# Design review: a minibinder against a bacterial cyclic nucleotide-binding protein

The target is a bacterial cyclic nucleotide-binding domain-containing protein. Its site is a mostly helical surface, with a hydrophobic strip bordered by charged and polar side chains. All structures and outcomes here are computational predictions, untested by experiment.

Target sequence: MSLLWRNVFGQKTGDDSLAGFLGSIPLFAEMKPRDLRQLAALVHPRDYDDKETVFSEGDPGSGLYLIRNGRVKIFTRDSSGHEHEIAVLEAGDFFGETTLVSPAVRTASARTLEKSQLVGFFRADLLDCMEKNPRLALRLLFGLTRAMSERLHLADRELKRLHHALHELQAEGQD

Starting design: SKIEKLKAKIRSDKGMSEEEKKRLIRPVQSLYDAVMGSSGENSEENKKALFELMEMAFKLLDSM

The two are predicted to dock like this:
Amino acid sequence: MSLLWRNVFGQKTGDDSLAGFLGSIPLFAEMKPRDLRQLAALVHPRDYDDKETVFSEGDPGSGLYLIRNGRVKIFTRDSSGHEHEIAVLEAGDFFGETTLVSPAVRTASARTLEKSQLVGFFRADLLDCMEKNPRLALRLLFGLTRAMSERLHLADRELKRLHHALHELQAEGQD
Amino acid sequence: SKIEKLKAKIRSDKGMSEEEKKRLIRPVQSLYDAVMGSSGENSEENKKALFELMEMAFKLLDSM
């Protein structure tokens, strides 16, 4: 794809805007263009350096982060100080969404693996939105509902897969 | 039950189309079923999150 061709279609991809980015996130699938512009005014973009801590295990959690650009490692640290990687997240991914609705301590740490752009959305922003723009807040809550339901279903399928694998190992051992 | 009260509140809302109401009710019911059907280590945390989400939704619908 040539640079000239991309520049012509850049007007069609004026979605490089913050609102355009937000619209690409499945969490906001129910958002109309006006909603996305309003949401863009509520979120907190921030640049992170390489290897910068986003939050640490044990910190109070009351919001989510969206990855606009870059990569973020999610990990825990054992009593010996060794890091155990849980996931590496990339542009388009988000994390921490359940703490937006139900604040809880962070159960893992998040750190950038390269220079990154993240977008924060926190409980105070949600509560302010509920007061000032209840229709937008309602659509946000139902997006969160969908995301949480999907995460629970994925976790349930993985648990069933592991139980099946364990049962097969136990049956083989009995033979 | 709180889930049936919330669904009734959504259905009675004057600002949403019938299609919007369906798109909101379905995920709420799905989350409720998933949370109430789970018995894992995080089941109480998930129930707490569901309850908080439902309370926020009630507050919003009452304010509109």

The binder has 64 residues in three helices. On its second helix, L24, V28, L31 and A34 follow the target from F142 to L152. On its third, L53, M56 and L60 cover a patch that includes target V101, M130 and L141. Each variant is compared with the working design, the best so far.

## Variant 1

D13E/A34L/L53F/L60R brings a large predicted loss in complex formation. No reliable pose emerges, so the new contacts are unknown. One plausible cause is L60R, which puts a charge where leucine lay against target M130, L138 and L141.

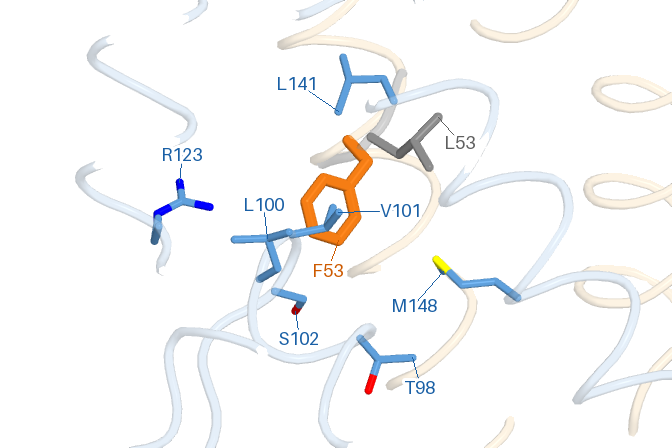
L53F, laid onto the earlier design's pose near target V101, L141 and M148, with the old side chain gray, the new one orange and target residues blue. The close-ups each come from a single predicted structure, whose polar contacts are dashed; some don't hold up in repeat predictions, and the text doesn't count them.

## Variant 2

It seems that E20F/S30R/A49S/M64I is strongly unfavorable to predicted binding. F20 trades a salt bridge to target R139 for packing, and R30 gives up the hydrogen bond to target S149. Binder I10 also leaves target F142. S49 and I64 change little, so the lost polar pairings are likelier causes.

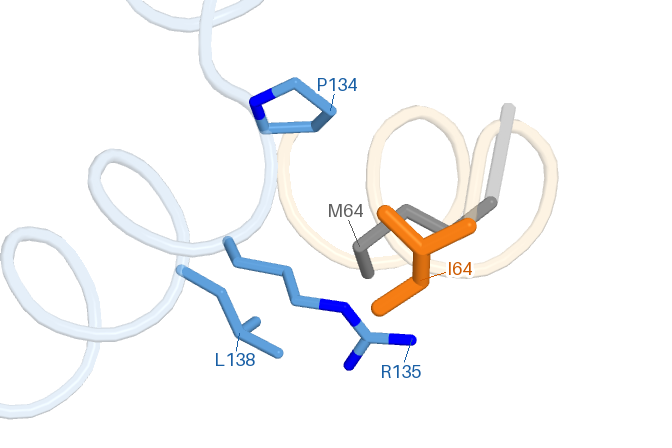
M64I beside target P134, R135 and L138.

## Variant 3

R23K/V28I/V35I/M56S is predicted to yield a much looser binder. K23 keeps the salt bridge to target E30, and both isoleucines find packing. S56, however, only grazes target M130 and L141 and no longer reaches L126, probably leaving a hydrophobic hollow unfilled.

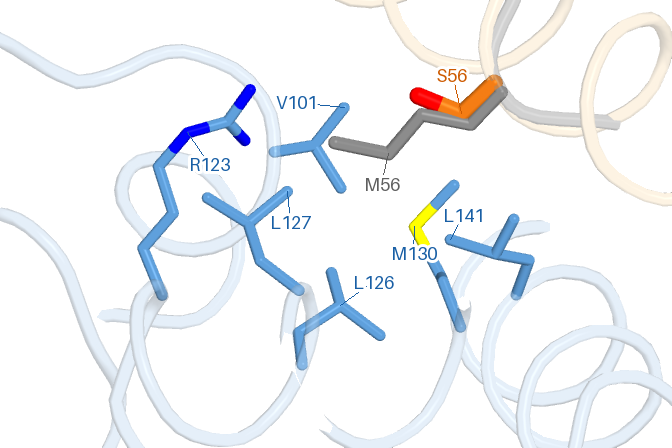
M56S among target L126, M130 and L141.

## Variant 4

For R23L/L31V/A49M, the computed consequence is a loss of binding. L23 cannot pair with target E30, and the shorter V31 lets go of target T145. M49 adds packing against target T98 and M148, apparently too little to compensate.

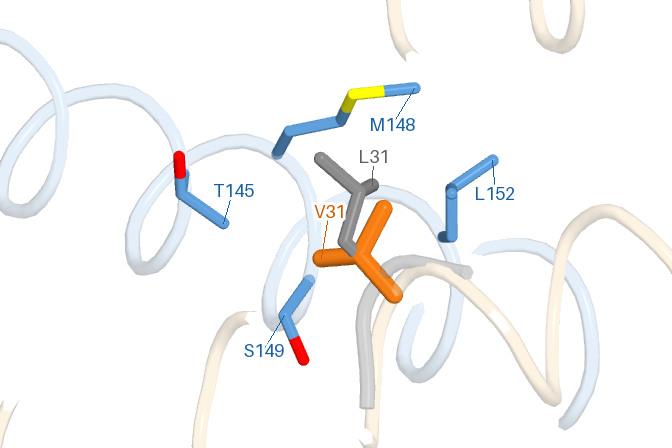
L31V facing target T145, M148, S149 and L152.

## Variant 5

A49S/L60M/S63D appears highly unfavorable to modelled binding. The contacts do not explain it: S49 stays marginal, M60 keeps leucine's partners, and D63 rests more firmly on target P134.

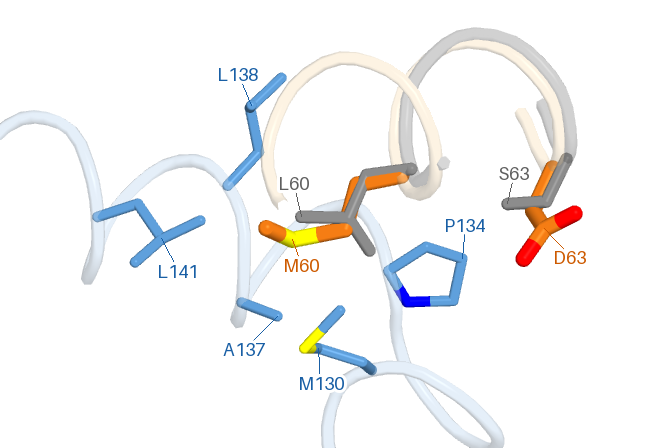
L60M and S63D near target M130, P134 and L138.

## Variant 6

R23V/L24K/L60F/M64E gives a binder expected to be far looser, with no dependable placement. Charges replace the hydrophobic side chains that covered target F142 and P134, and valine cannot keep the salt bridge to target E30. Any of these could contribute, as could the bulk of F60.

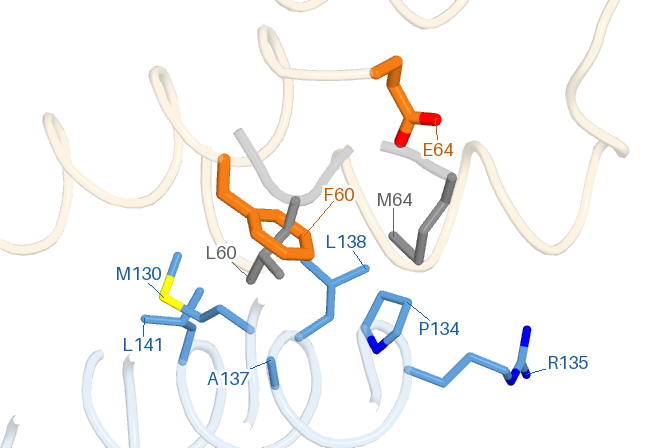
L60F and M64E near target M130, P134, R135 and L138.

## Variant 7

M16Q/R23E/L31V/A34R results in a large loss of predicted binding, and the pose is uncertain. Judging from the old contacts, E23 would face the like charge of target E30, while R34 would bring a long, charged side chain to target L152.

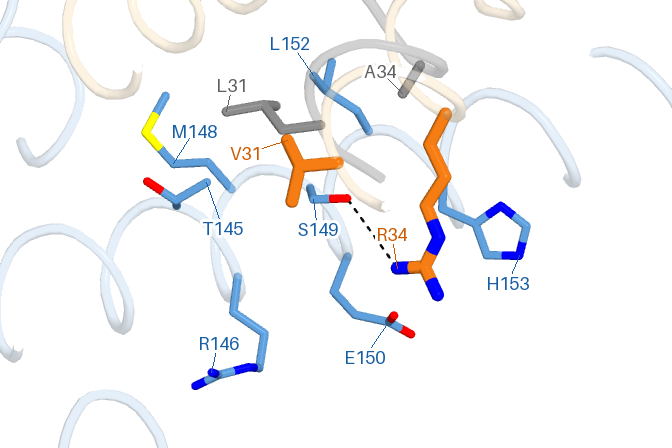
L31V and A34R along target T145, M148, L152 and H153.

## Variant 8

Placed in the working design, R23H/V28A/L31M/E52Q looks very unfavorable to computed binding. The salt bridges to target E30 and R123 disappear, and M31 holds target T145 but loses M148 and S149. Binder S30 and A34 also lose their contacts while L50 and A57 gain some, suggesting that the helices shift.

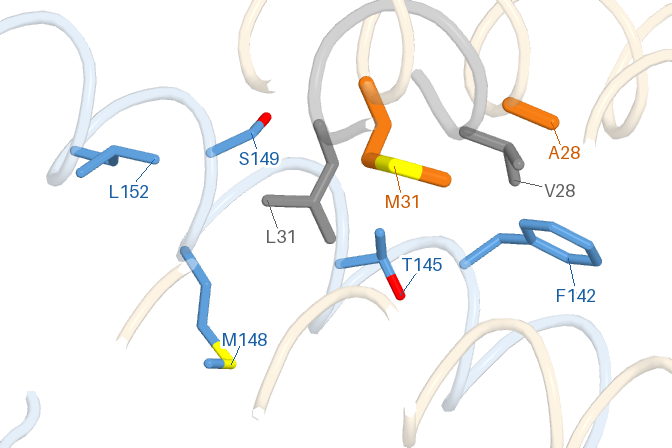
L31M and V28A against target F142, T145, M148 and S149.

## Variant 9

A34V is predicted to yield a tighter binder and is carried forward. Alanine packed against target L152 alone, whereas valine also reaches H153, and binder S30 gains a backbone hydrogen bond with that histidine. Binder V28 moves from target F142 to T145, and binder M16 replaces I10 on F142. A small branched side chain seems to seat this end of the helix better.

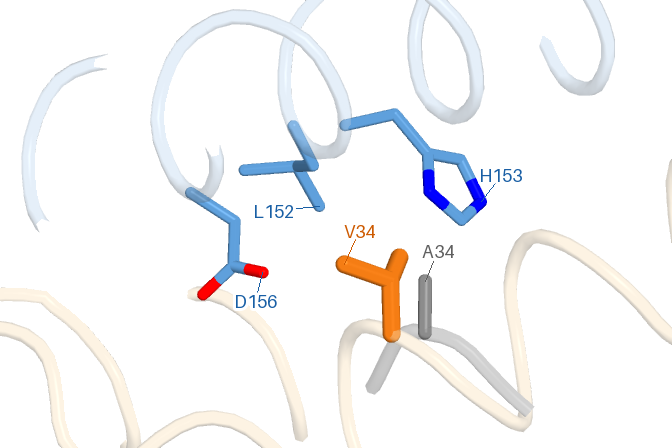
A34V beside target L152, H153 and D156.

## Variant 10

S30E makes essentially no difference to predicted complex formation and is not kept. Serine hydrogen-bonds to target S149 and H153, while glutamate only brushes them. These bonds thus seem dispensable here, which weakens the case against S30R in variant 2.

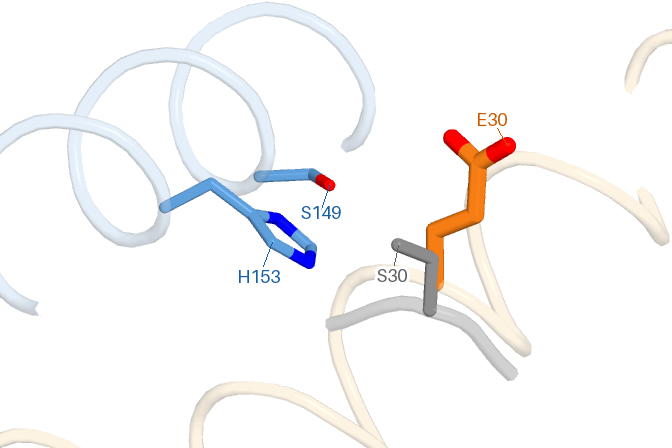
S30E opposite target S149 and H153.

## Variant 11

It seems that D13F/E19D/L60A/M64Q is strongly unfavorable to modelled binding, and no trustworthy pose remains. The mutations remove the charge paired with target R135 and reduce hydrophobic bulk around target P134. Weakening several neighboring contacts at once may be the trouble.

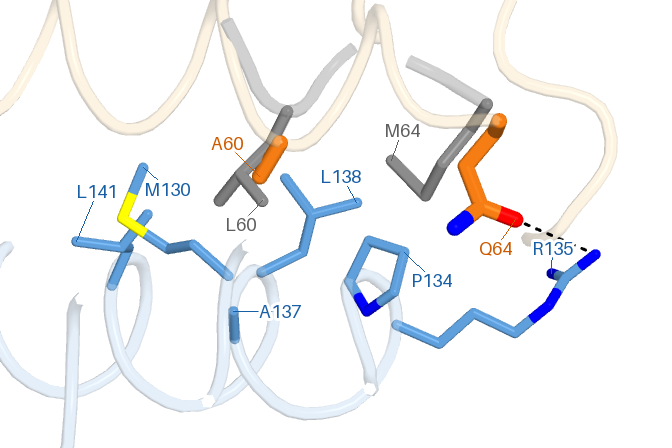
L60A and M64Q near target P134, R135, L138 and L141.

## Variant 12

V28L/E45R/E55D yields a binder computed to be tighter, and all three mutations are kept. L28 stays on target T145, R45 lightly meets target A104, V105 and T107, and position 55 still has no lasting contact. Binder E52 and L61 gain packing on target S102 and L138 respectively, while L53 leaves T145. The benefit may lie in this resettling, but no single mutation can be credited.

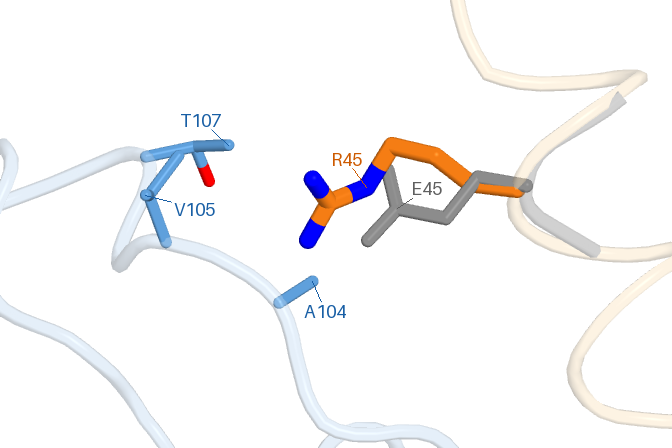
E45R near target A104, V105 and T107.

## Variant 13

The predicted consequence of L31F/L53Y/A57V/L60Q is a large loss of binding. Y53 gains hydrogen bonds and V57 packs against target L141, but binder F31 and L28 both lose target T145. The two aromatic rings may crowd the interface, and Q60 puts a polar amide into a hydrophobic patch.

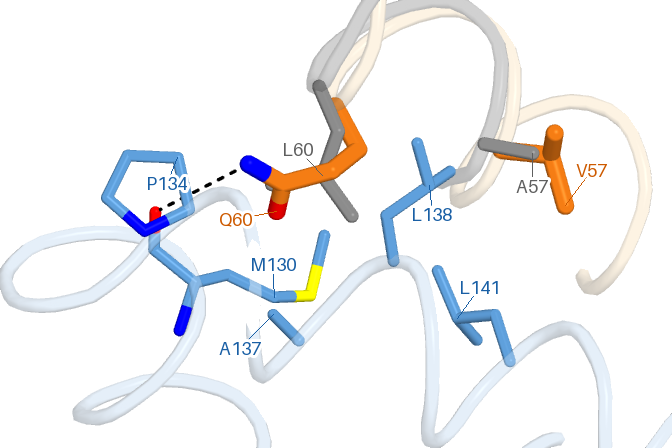
L60Q and A57V among target M130, P134, L138 and L141.

## Variant 14

K5E/P27A/A57I/L60A appears favorable to predicted binding and becomes the working design. A60 retains only target L138 from leucine's broad patch, but I57 now packs against target L141, and binder L53 gains L141 and T145. A27 keeps target R146, and E5 makes no steady contact. Since L60A also occurs in the much weaker variant 11, added bulk at 57 may compensate here, although the pair is never tested alone.

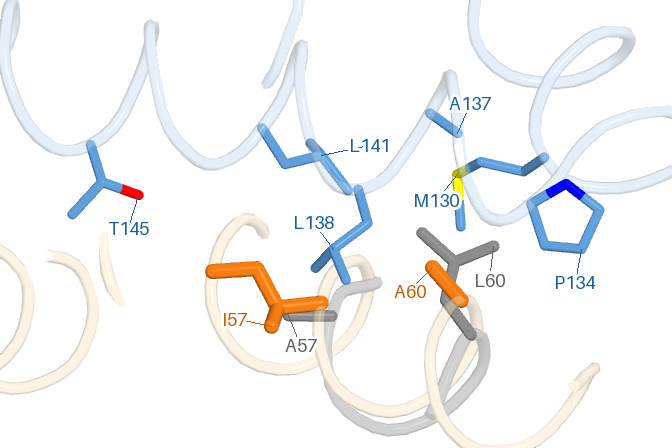
L60A and A57I near target M130, L138, L141 and T145.

## Variant 15

L53N yields a binder expected to match the working design, so leucine stays. Asparagine keeps target V101 and M148, loses L141, and hydrogen-bonds to T145. That bond may offset the lost hydrophobic packing in a side chain of similar size.

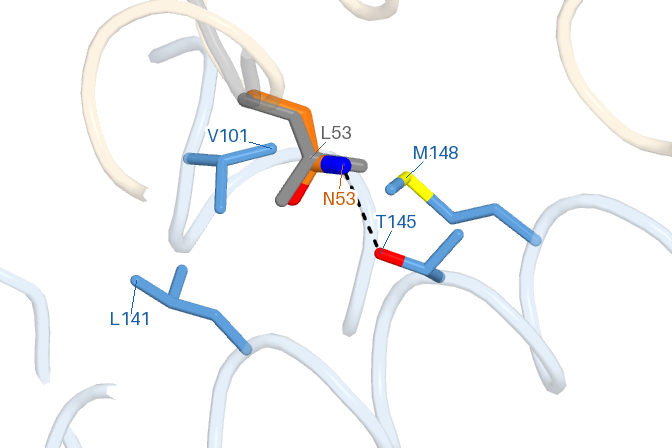
L53N among target V101, L141, T145 and M148.

## Variant 16

E52Q/L53G/S63N/M64W brings a large computed loss in complex formation, with no credible pose. Glycine removes a side chain that touched target V101, L141, T145 and M148, and it can destabilize a helix. Tryptophan may also fit poorly beside target P134.

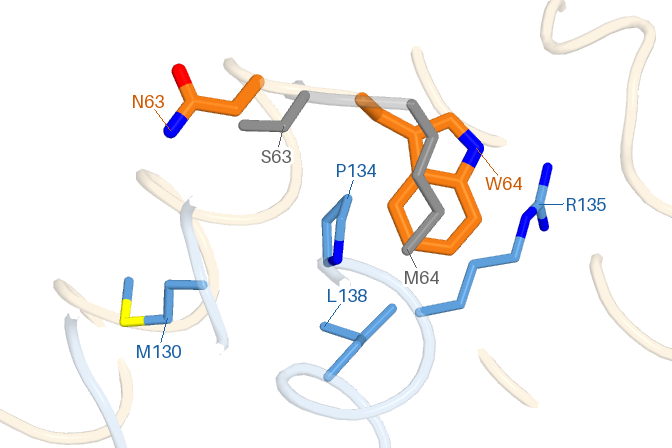
M64W and S63N beside target P134, R135 and L138.

## Variant 17

D13F/L61V/M64Q seems inconsequential for predicted binding and is not adopted. F13 exchanges the salt bridge to target R135 for packing on L138, which V61 still touches. Q64 loses L138 but hydrogen-bonds to the backbone of target P134. Tolerance of D13F and M64Q here points toward L60A in variant 11, though the backgrounds differ.

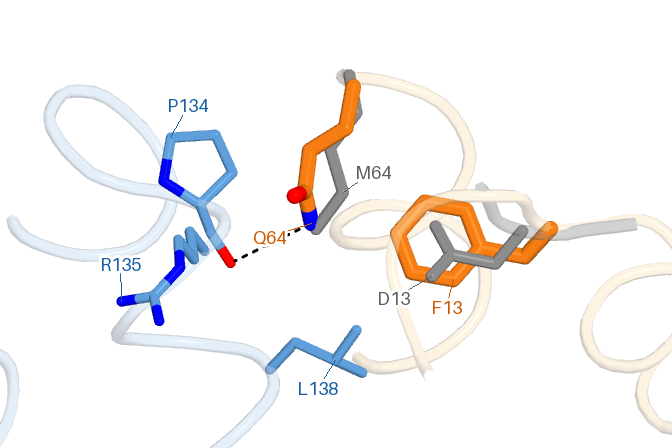
M64Q and D13F around target P134, R135 and L138.

## Variant 18

L28Q/A49K/M64Y is predicted to yield a looser binder. Q28 adds a hydrogen bond to target T145, but Y64 only skims target P134, and binder A27 loses target R146. K49 presses against target T98, S102 and M148, where partly burying a charge may be costly.

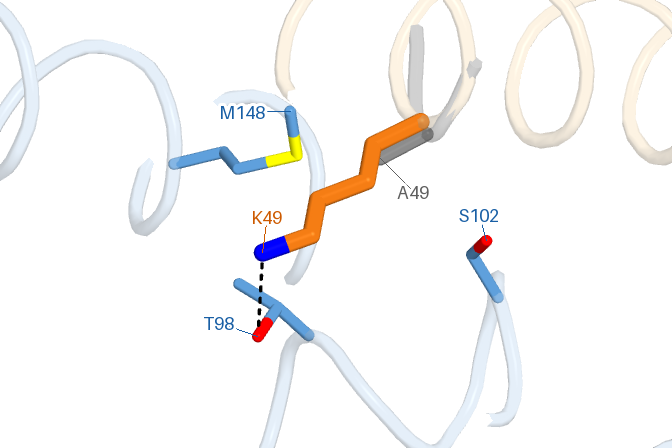
A49K near target T98, S102 and M148.

## The best design

Variant 14 is the best overall, with far better predicted binding than the start and a confidently modelled interface. It carries K5E/P27A/V28L/A34V/E45R/E55D/A57I/L60A.

Final sequence: SKIEELKAKIRSDKGMSEEEKKRLIRALQSLYDVVMGSSGENSERNKKALFELMDMIFKALDSM

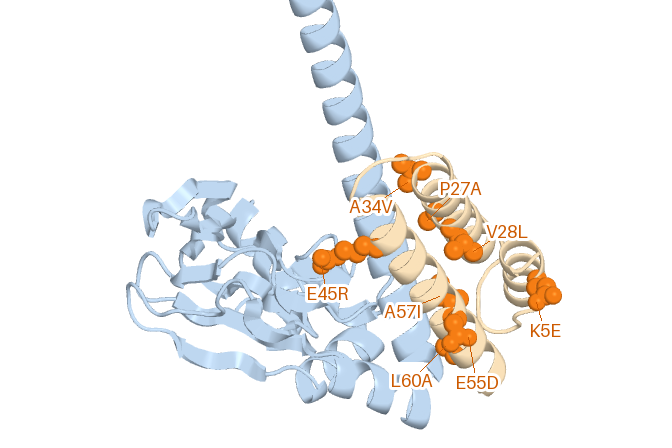
The whole final complex, with the target pale blue, the binder pale orange and the side chains that differ from the start as orange spheres.

## What this target wants

The predictions favor aliphatic side chains of moderate size along two binder helices. On the second helix, L24 covers target F142, L28 and L31 meet T145, and V34 reaches L152 and H153. Valine at 34 is the only gain isolated to one mutation. On the third, L53, M56 and I57 gather around target L141, while A60 and L61 cover L138. Alanine at 60 is favored only in a design that also has isoleucine at 57.

At the rim, the predictions favor keeping binder E20 paired with target R139, and binder R23 with target E30. There is some freedom at binder positions 13, 30 and 64, and position 53 accepts asparagine.

They weigh against replacing binder L31, shrinking M56, enlarging A49, placing glycine or an aromatic ring at 53, or introducing charge at 24, 34 or 60. These cautions come from variants with several mutations, so each remains an inference.